Q: The target is the S-adenosyl-l-methionine hydroxide adenosyltransferase C-terminal domain-containing protein from an Elusimicrobiota bacterium.

Target sequence: MTLQNFSYEIKKLGNKKIVVGKYLFSDSFGNIITSLPEEVLNKNKIERYYLTICYKNKPMFKAKIKKCYADVKEKEFLAYVNSIGYIEVAINKANAYEFLKNKIDLTSSEFWLVYE

Starting minibinder: SNPPDGNITLDEEDEQLFIDYLNMKKKIIYGFFGLPPPPGAEEPPPPPTIEEAKEVRDKIEKRAKKSPPDLARLLNKMVDELDELIEEMEQ

Structure prediction before any mutation:
């Protein structure tokens, strides 16, 4: 029996606060659903955020938070609020889960939401 | 300190329903209604039938009735969104 917890924590990074979420699951497109709810975003300043995928305390990959994926180059990471109100990570025109599973352990990775 | 918001625990059945919901919404929006493919897709998914969408919607509703309040609220929100999409599919 597998249990998942929709939880996040707030950490301090220098003078900034970051919100740290976890991997929950992926969908059939390989998009990564994180535990970061939309409530942690200032919706008027979405472009001021980015998401860092961290493994063993190392920043591995970076995704900008987008309202629309049309502005993202093919094969670039992006993140956005999905239809259940959580931040979802994808790679434009590629399978993010398949890309990531061979490079990091998603279940022990963190997703750092950073406001610039 | 971290607010205790979203402290929802999912078993394997709940997780699969979330996956089924996300997949079905993408099939409806990008397959049935024909919008450009979502992130993570190279081509549009095959369109679902209305019956397939209702089956997913009904499974989620049934689970919500047996779920703790915080999870039930999230599952019922998913049902509401599917009902809106299904209504549009039927027009």
């Amino acid at each position: 029996m597998t249990l998942q917890n929709f939880s996040y924590e707030i950490k301090k990074l220098g003078n900034k606060k970051i919100v740290v979420g976890k991997y929950l699951f992926s969908d059939s497109f390989g998009n990564i659903i994180t535990s970061l709810p939309e409530e942690v975003l200032n919706k008027n300043k979405i472009e001021r955020y980015y998401l860092t995928i961290c493994y063993k305390n190392k920043p591995m990959f970076k995704a900008k938070i987008k309202k629309c994926y049309a502005d993202v180059k093919e094969k670039e990471f992006l993140a956005y609020v999905n239809s259940i109100g959580y931040i979802e990570v994808a790679i434009n025109k590629a399978n993010a889960y398949e890309f990531l599973k061979n490079k990091i352990d998603l279940t022990s990775s963190e997703f750092w939401l950073v406001y610039e | 300190s971290n607010p205790p918001d979203g402290n929802i625990t999912l078993d394997e059945e709940d997780e699969q329903l979330f996956i089924d919901y996300l997949n079905m919404k993408k099939k409806i929006i990008y397959g049935f209604f024909g919008l450009p493919p979502p992130p993570g897709a190279e081509e549009p998914p095959p369109p679902p039938t209305i019956e397939e969408a209702k089956e997913v919607r009904d499974k989620i509703e049934k689970r919500a009735k047996k779920s703790p309040p915080d999870l039930a609220r999230l599952l019922n929100k998913m049902v509401d969104e599917l009902d809106e999409l299904i209504e549009e599919m039927e027009q």

Every structure and every effect on binding discussed here is computed, and none is measured.

In the first round, is the predicted effect of the binder mutation P3L on affinity positive, negative, or null?

A: Null. Position 3 lies in a loop near the binder's N-terminus. The starting design has no reliable placement on the target, and the new leucine only grazes the target's G85, probably too little to anchor it. The starting design remains the parent sequence.

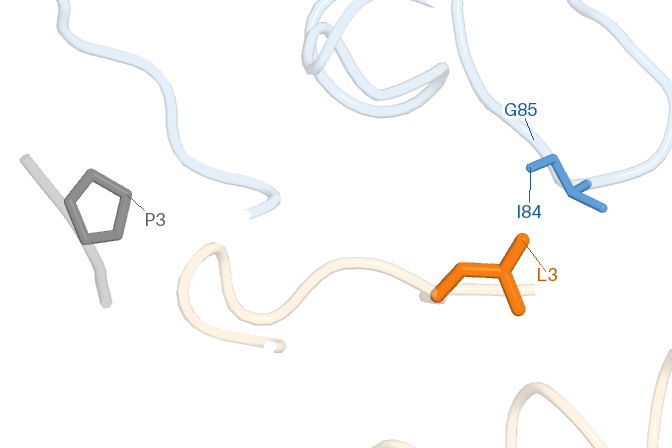
P3L near the target's I84 and G85, with the old binder overlaid on the new pose; in the close-ups, the old side chain is gray, the new one orange and target residues blue. The close-ups each come from a single predicted structure, whose polar contacts are dashed; the discussion ignores those that don't recur across predictions.

Q: With I8F/L22M, is modelled binding tightened or loosened?

A: Loosened, by the look of it. The binder gains an aromatic ring at loop position 8 and a more flexible hydrophobic side chain at position 22, in its first helix. It has no dependable pose before or after, so contacts cannot explain the decline. The pair is dropped.

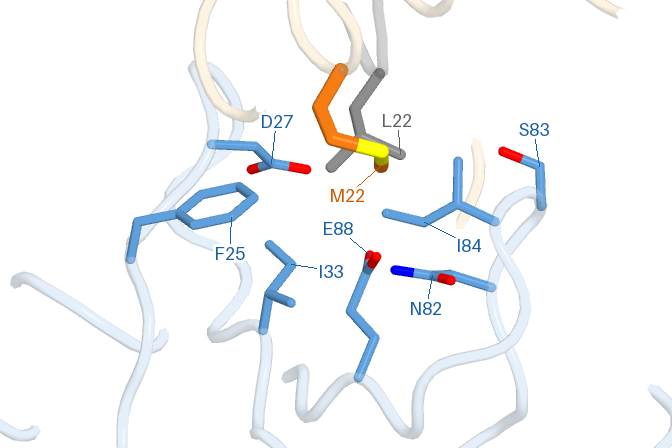
L22M with the target's F25, I33, N82 and I84.

Q: Is P36I/G40I expected to disrupt the binder's association with the target?

A: Yes, predicted association is disrupted. Both mutations fall in the binder's long, proline-rich loop. Replacing proline and glycine with branched isoleucines may change the shapes that loop can adopt, but neither version docks convincingly, so the cause is uncertain. The parent sequence stays.

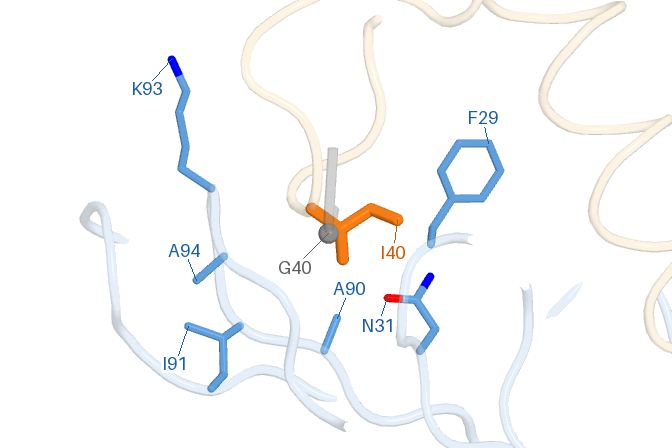
G40I with the target's F29, N31, A90 and I91.

Q: Is the binder predicted to bind better with P39Q?

A: No, worse. In the same loop, a rigid, nonpolar ring gives way to a flexible amide. There is still no settled pose from which to read a reason, and proline is retained.

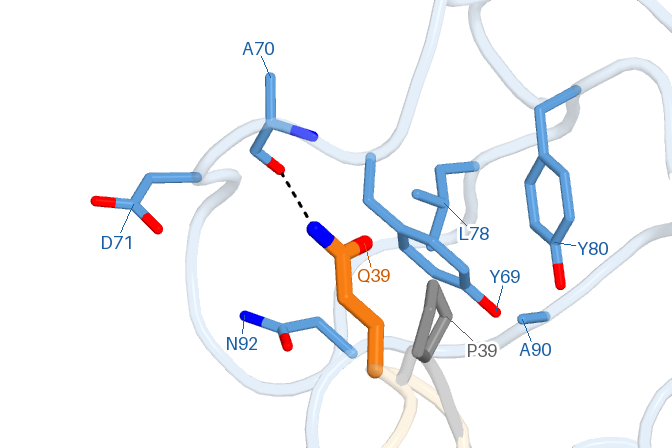
P39Q with the target's Y69, Y80, A90 and N92.

Q: Is K26L favourable or unfavourable for modelled binding?

A: Unfavourable. It removes a positive charge from the binder's first helix. The added hydrophobic surface yields no well-defined complex, leaving no contacts to interpret. Lysine stays.

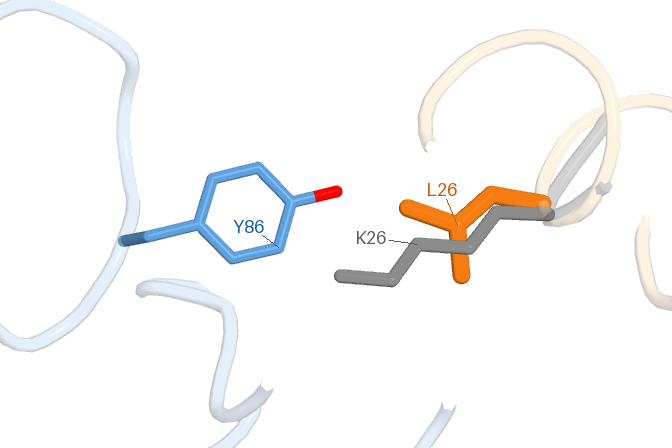
K26L near the target's Y86, with the old binder overlaid on the new pose.

Q: What is the predicted effect of E15K/L22F on affinity?

A: Positive, and a well-defined pose now appears. Both residues sit in the binder's first helix. K15 lies against the target's F25, while F22 rests on the target's F25, I33, N82 and I84. A broad aromatic ring suits this largely hydrophobic patch, and lysine's long carbon chain can cover its edge. Because the mutations arrive together, neither can take sole credit. This becomes the parent sequence.

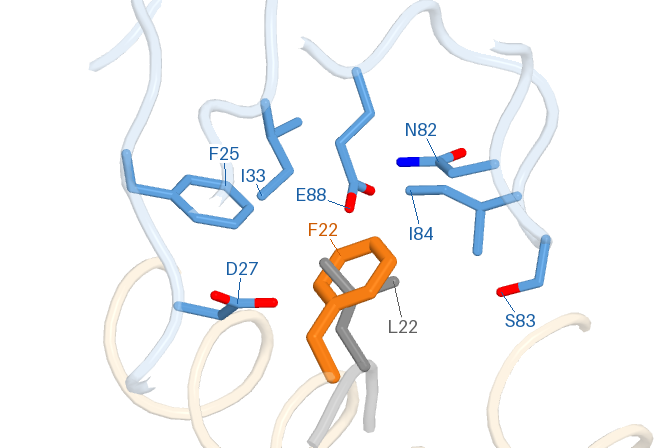
L22F with the target's F25, I33, N82 and I84.

Q: Does L10I/N23H tighten or loosen binding in the model?

A: It appears to loosen it. In the parent sequence, the binder's loop residue L10 makes a backbone-to-backbone hydrogen bond with the target's Q4 and touches its F6 and F25. The binder's N23, in the first helix, hydrogen-bonds to the target's S28, including its backbone. The variant loses its clear placement. Isoleucine's branching close to the main chain could fit poorly, or histidine could miss the bonds that asparagine makes. Both are discarded.

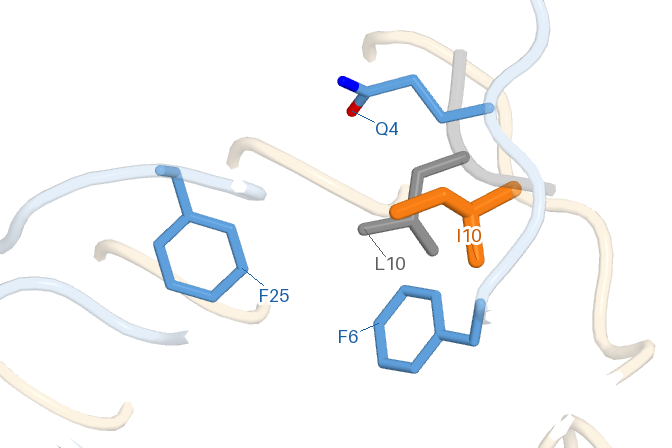
L10I with the target's Q4, F6 and F25.

Q: Does L10G disrupt the predicted association?

A: Yes, severely. The binder's position 10 loses the side chain that lay against the target's F6 and F25, and no dependable pose survives. Glycine can still make backbone hydrogen bonds, which suggests that the pairing with the target's Q4 needs support from side-chain packing or a less mobile loop. The mutation is rejected.

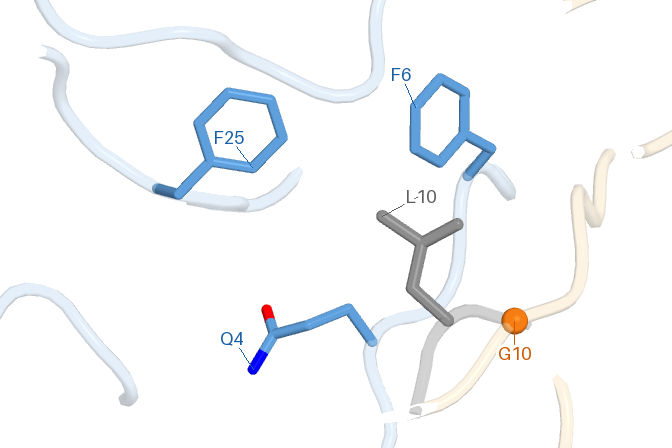
L10G with the target's Q4, F6 and F25, the variant overlaid on the earlier design's pose.

Q: Should the binder bind better with N7G, according to the predictions?

A: No, worse. The binder's N7 has no lasting contact with the target, yet its replacement leaves the pose uncertain. Lost contacts do not explain this, though glycine may make the N-terminal loop too flexible. Asparagine is kept.

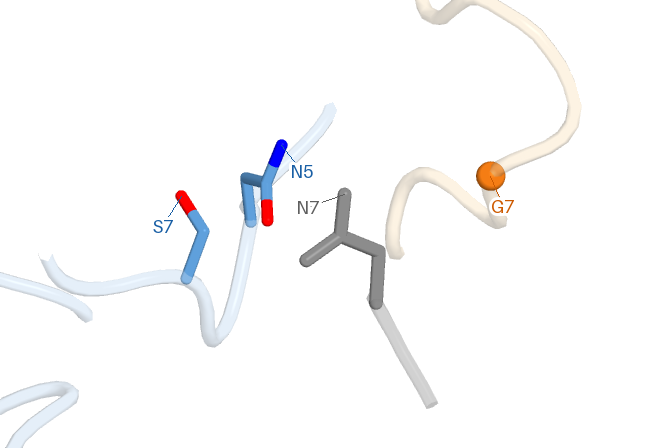
N7G near the target's N5 and S7, the variant overlaid on the earlier design's pose.

Q: Is L74W predicted to be favourable or unfavourable for binding?

A: Strongly unfavourable. L74, in the binder's third helix, nestles against the target's F6 and Y86. With tryptophan, the binder has no reliable placement. The much larger ring system probably crowds either the interface or the binder's own helices, so leucine stays.

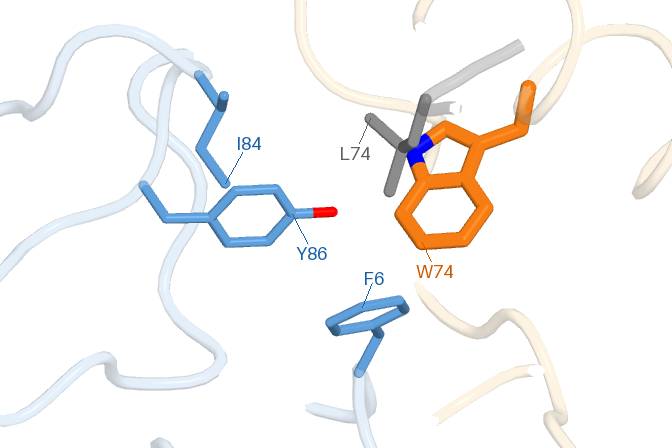
L74W with the target's F6, I84 and Y86.

Q: Is the computed effect of F18I on affinity positive, negative, or null?

A: Negative. From the binder's first helix, F18 reaches the target's F6, F25 and I84. Isoleucine is also hydrophobic, but the pose becomes uncertain with it. A smaller, branched side chain presumably cannot span this patch as the flat ring does. The parent sequence is unchanged.

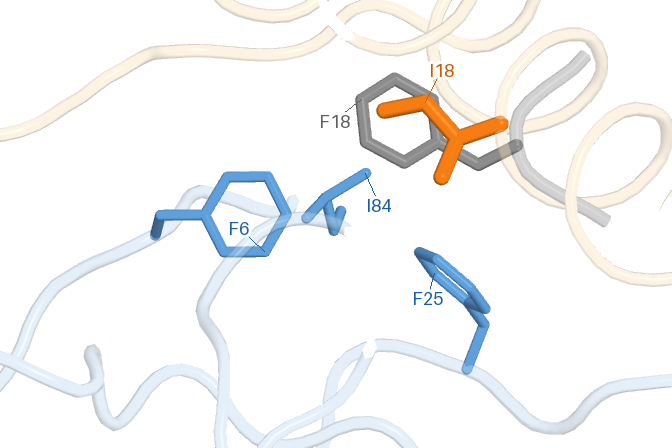
F18I with the target's F6, F25 and I84.

Q: With K26R, is predicted binding tightened or loosened?

A: Loosened, it seems. The binder's K26 forms salt bridges with the target's D27 and E88 and lies along its F29. Arginine preserves the charge, but the complex is no longer well defined. Since leucine also fared worse here, in the starting design, the site may need both lysine's charge and its slender shape. Lysine is retained.

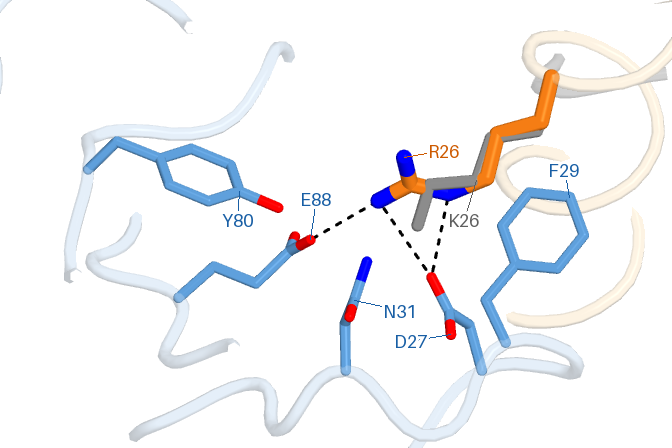
K26R with the target's D27, F29 and E88.

Q: Does Y21S/A41R disrupt association in the model?

A: Yes, modelled association is disrupted. The binder's Y21, in the first helix, hydrogen-bonds to the target's S83, and its A41, in the long loop, touches the target's F29. The variant has no convincing pose. Serine may be too short to make tyrosine's bond, or arginine too bulky for alanine's place, and this round cannot separate the two. Neither is kept.

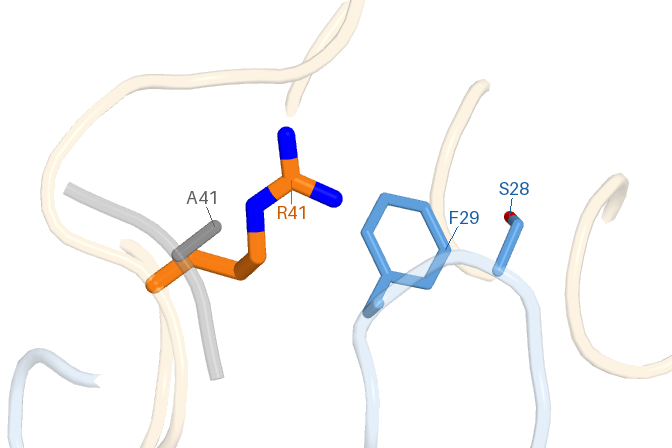
A41R with the target's S28 and F29.

Q: Is the binder expected to bind better with L10F?

A: Yes, better. The binder's F10 keeps the backbone bond to the target's Q4 and the contact with F6. It no longer touches the target's F25, but now lies against Q4, N5 and L24. Elsewhere, the binder's K15 gains a hydrogen bond to the target's Q4, its L74 shifts from the target's Y86 to I84, and its F18 loses contact with I84.

The larger ring seems to fasten the binder's loop more fully to the target's N-terminal stretch, consistent with the cost of glycine here. L10F joins the parent sequence.

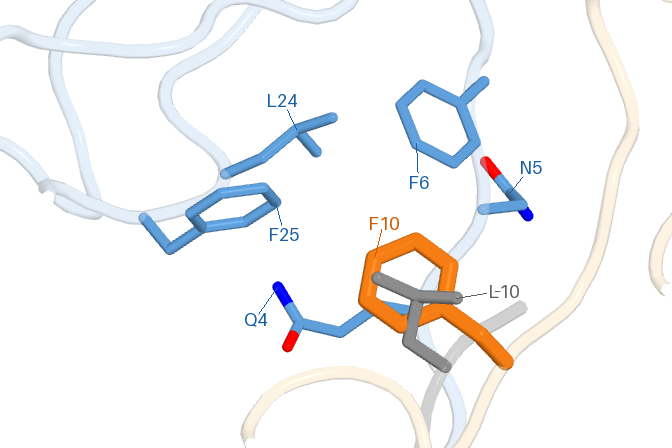
L10F with the target's Q4, N5, F6, L24 and F25.

Q: Is F22Q favourable or unfavourable for computed binding?

A: Very unfavourable. The binder's Q22 touches the target's D27 and hydrogen-bonds to its E88, but gives up phenylalanine's contacts with the target's F25, I33, N82 and I84. The binder's F10, K15 and L74 also lose their links to the target's L24, Q4 and I84, respectively. A new polar bond apparently cannot replace an aromatic anchor that steadies the wider interface. F22 stays.

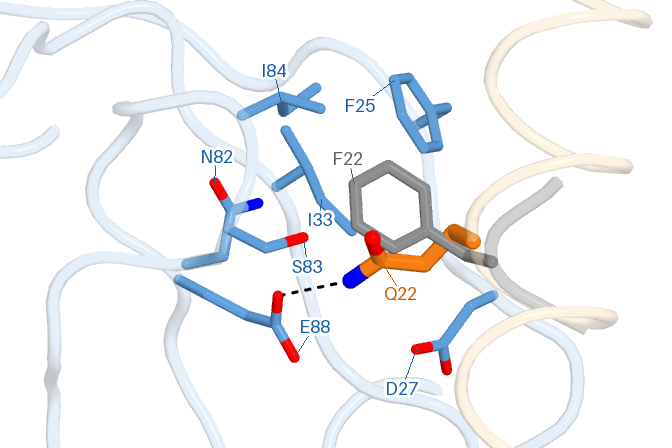
F22Q with the target's F25, D27, I33, I84 and E88.

Q: What effect is N2Y/E81S predicted to have on affinity?

A: Essentially none. Near the binder's N-terminus, N2 only brushes the target's Y8, whereas tyrosine rests against the target's E39. In the binder's third helix, E81 skims the target's S83, whereas serine makes no persistent contact. The binder's K25 also loses its hydrogen bond to S83. These changes may be minor or may cancel out, and the parent sequence stands.

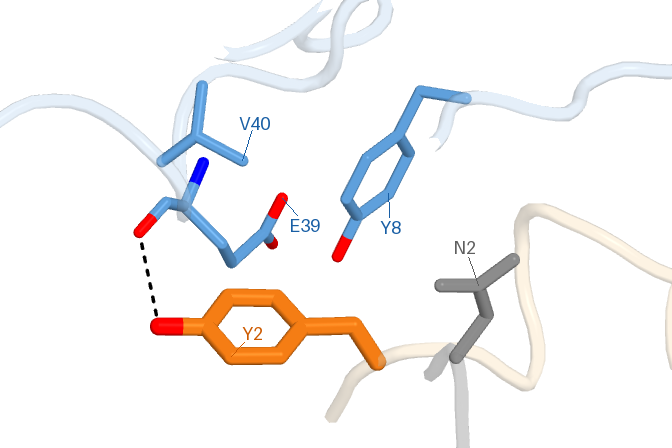
N2Y with the target's Y8, E39 and V40, the old binder overlaid on the new pose.

Q: Does K25E tighten or loosen modelled binding?

A: It looks much tighter. In the binder's first helix, K25 touches and hydrogen-bonds to the target's S83. Glutamate also makes a hydrogen bond there, and the binder's P39 gains a contact with the target's A90. A carboxylate is a good acceptor for a serine hydroxyl, and reversing the charge might help the binder settle, but the contacts alone do not account for so large a gain. K25E is carried forward.

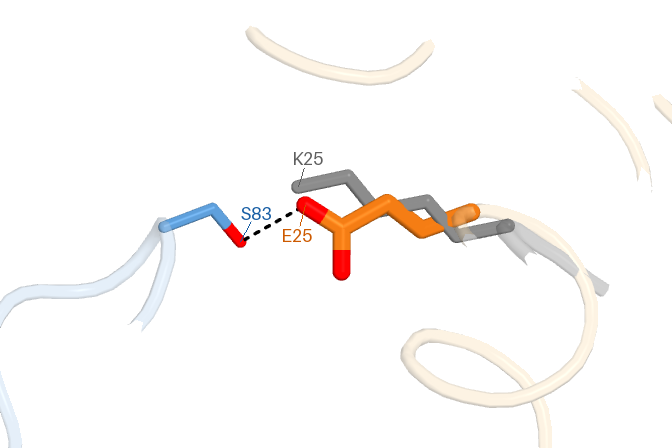
K25E with the target's S83.

Q: Is E25R predicted to disrupt association?

A: Yes, predicted association is disrupted. The binder's R25 touches the target's S83 without hydrogen-bonding to it, and the contact between the binder's P39 and the target's A90 disappears. With both lysine and arginine faring worse than glutamate, this position seems to prefer a shorter, acidic side chain to a long, basic one. E25 is kept.

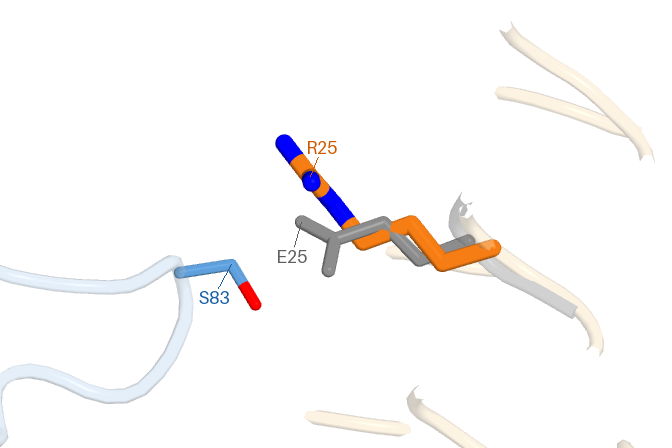
E25R with the target's S83.

Q: Which design comes out best overall?

A: The one carrying L10F/E15K/L22F/K25E. It is predicted to bind far better than the starting design, and its modelled interface is well defined.

Final sequence: SNPPDGNITFDEEDKQLFIDYFNMEKKIIYGFFGLPPPPGAEEPPPPPTIEEAKEVRDKIEKRAKKSPPDLARLLNKMVDELDELIEEMEQ

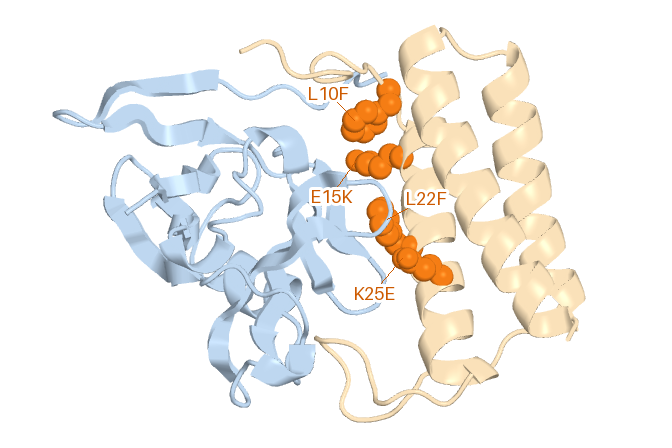
The whole final complex, with the target pale blue, the binder pale orange and the side chains that differ from the start shown as orange spheres.

Q: What does this target want from a binder?

A: The predictions favour aromatic side chains over the hydrophobic surface formed by the target's F6, L24, F25, I33 and I84. Phenylalanines at binder positions 10, 18 and 22 cover it, with the moderately sized L74 alongside. The binder's I8 and F10 also pair their backbones with the target's F6 and Q4.

Around that centre, the predictions favour closely matched polar groups: lysine at binder position 26 for the target's D27, and glutamate at 25 for its S83. The binder's K15, Y21 and N23 hydrogen-bond to the target's Q4, S83 and S28, respectively, although none was changed alone. In the long loop, the binder's P39 rests on the target's Y69, Y80 and A90, and its G40 makes a backbone bond with the target's I91.

The predictions weigh most heavily against glycine at binder position 10, glutamine at 22 and tryptophan at 74. They also disfavour glycine at 7, isoleucine at 18, a basic residue at 25, and leucine or arginine at 26. Keeping the same charge or hydrophobic character is not enough here, since size and shape appear to matter as well.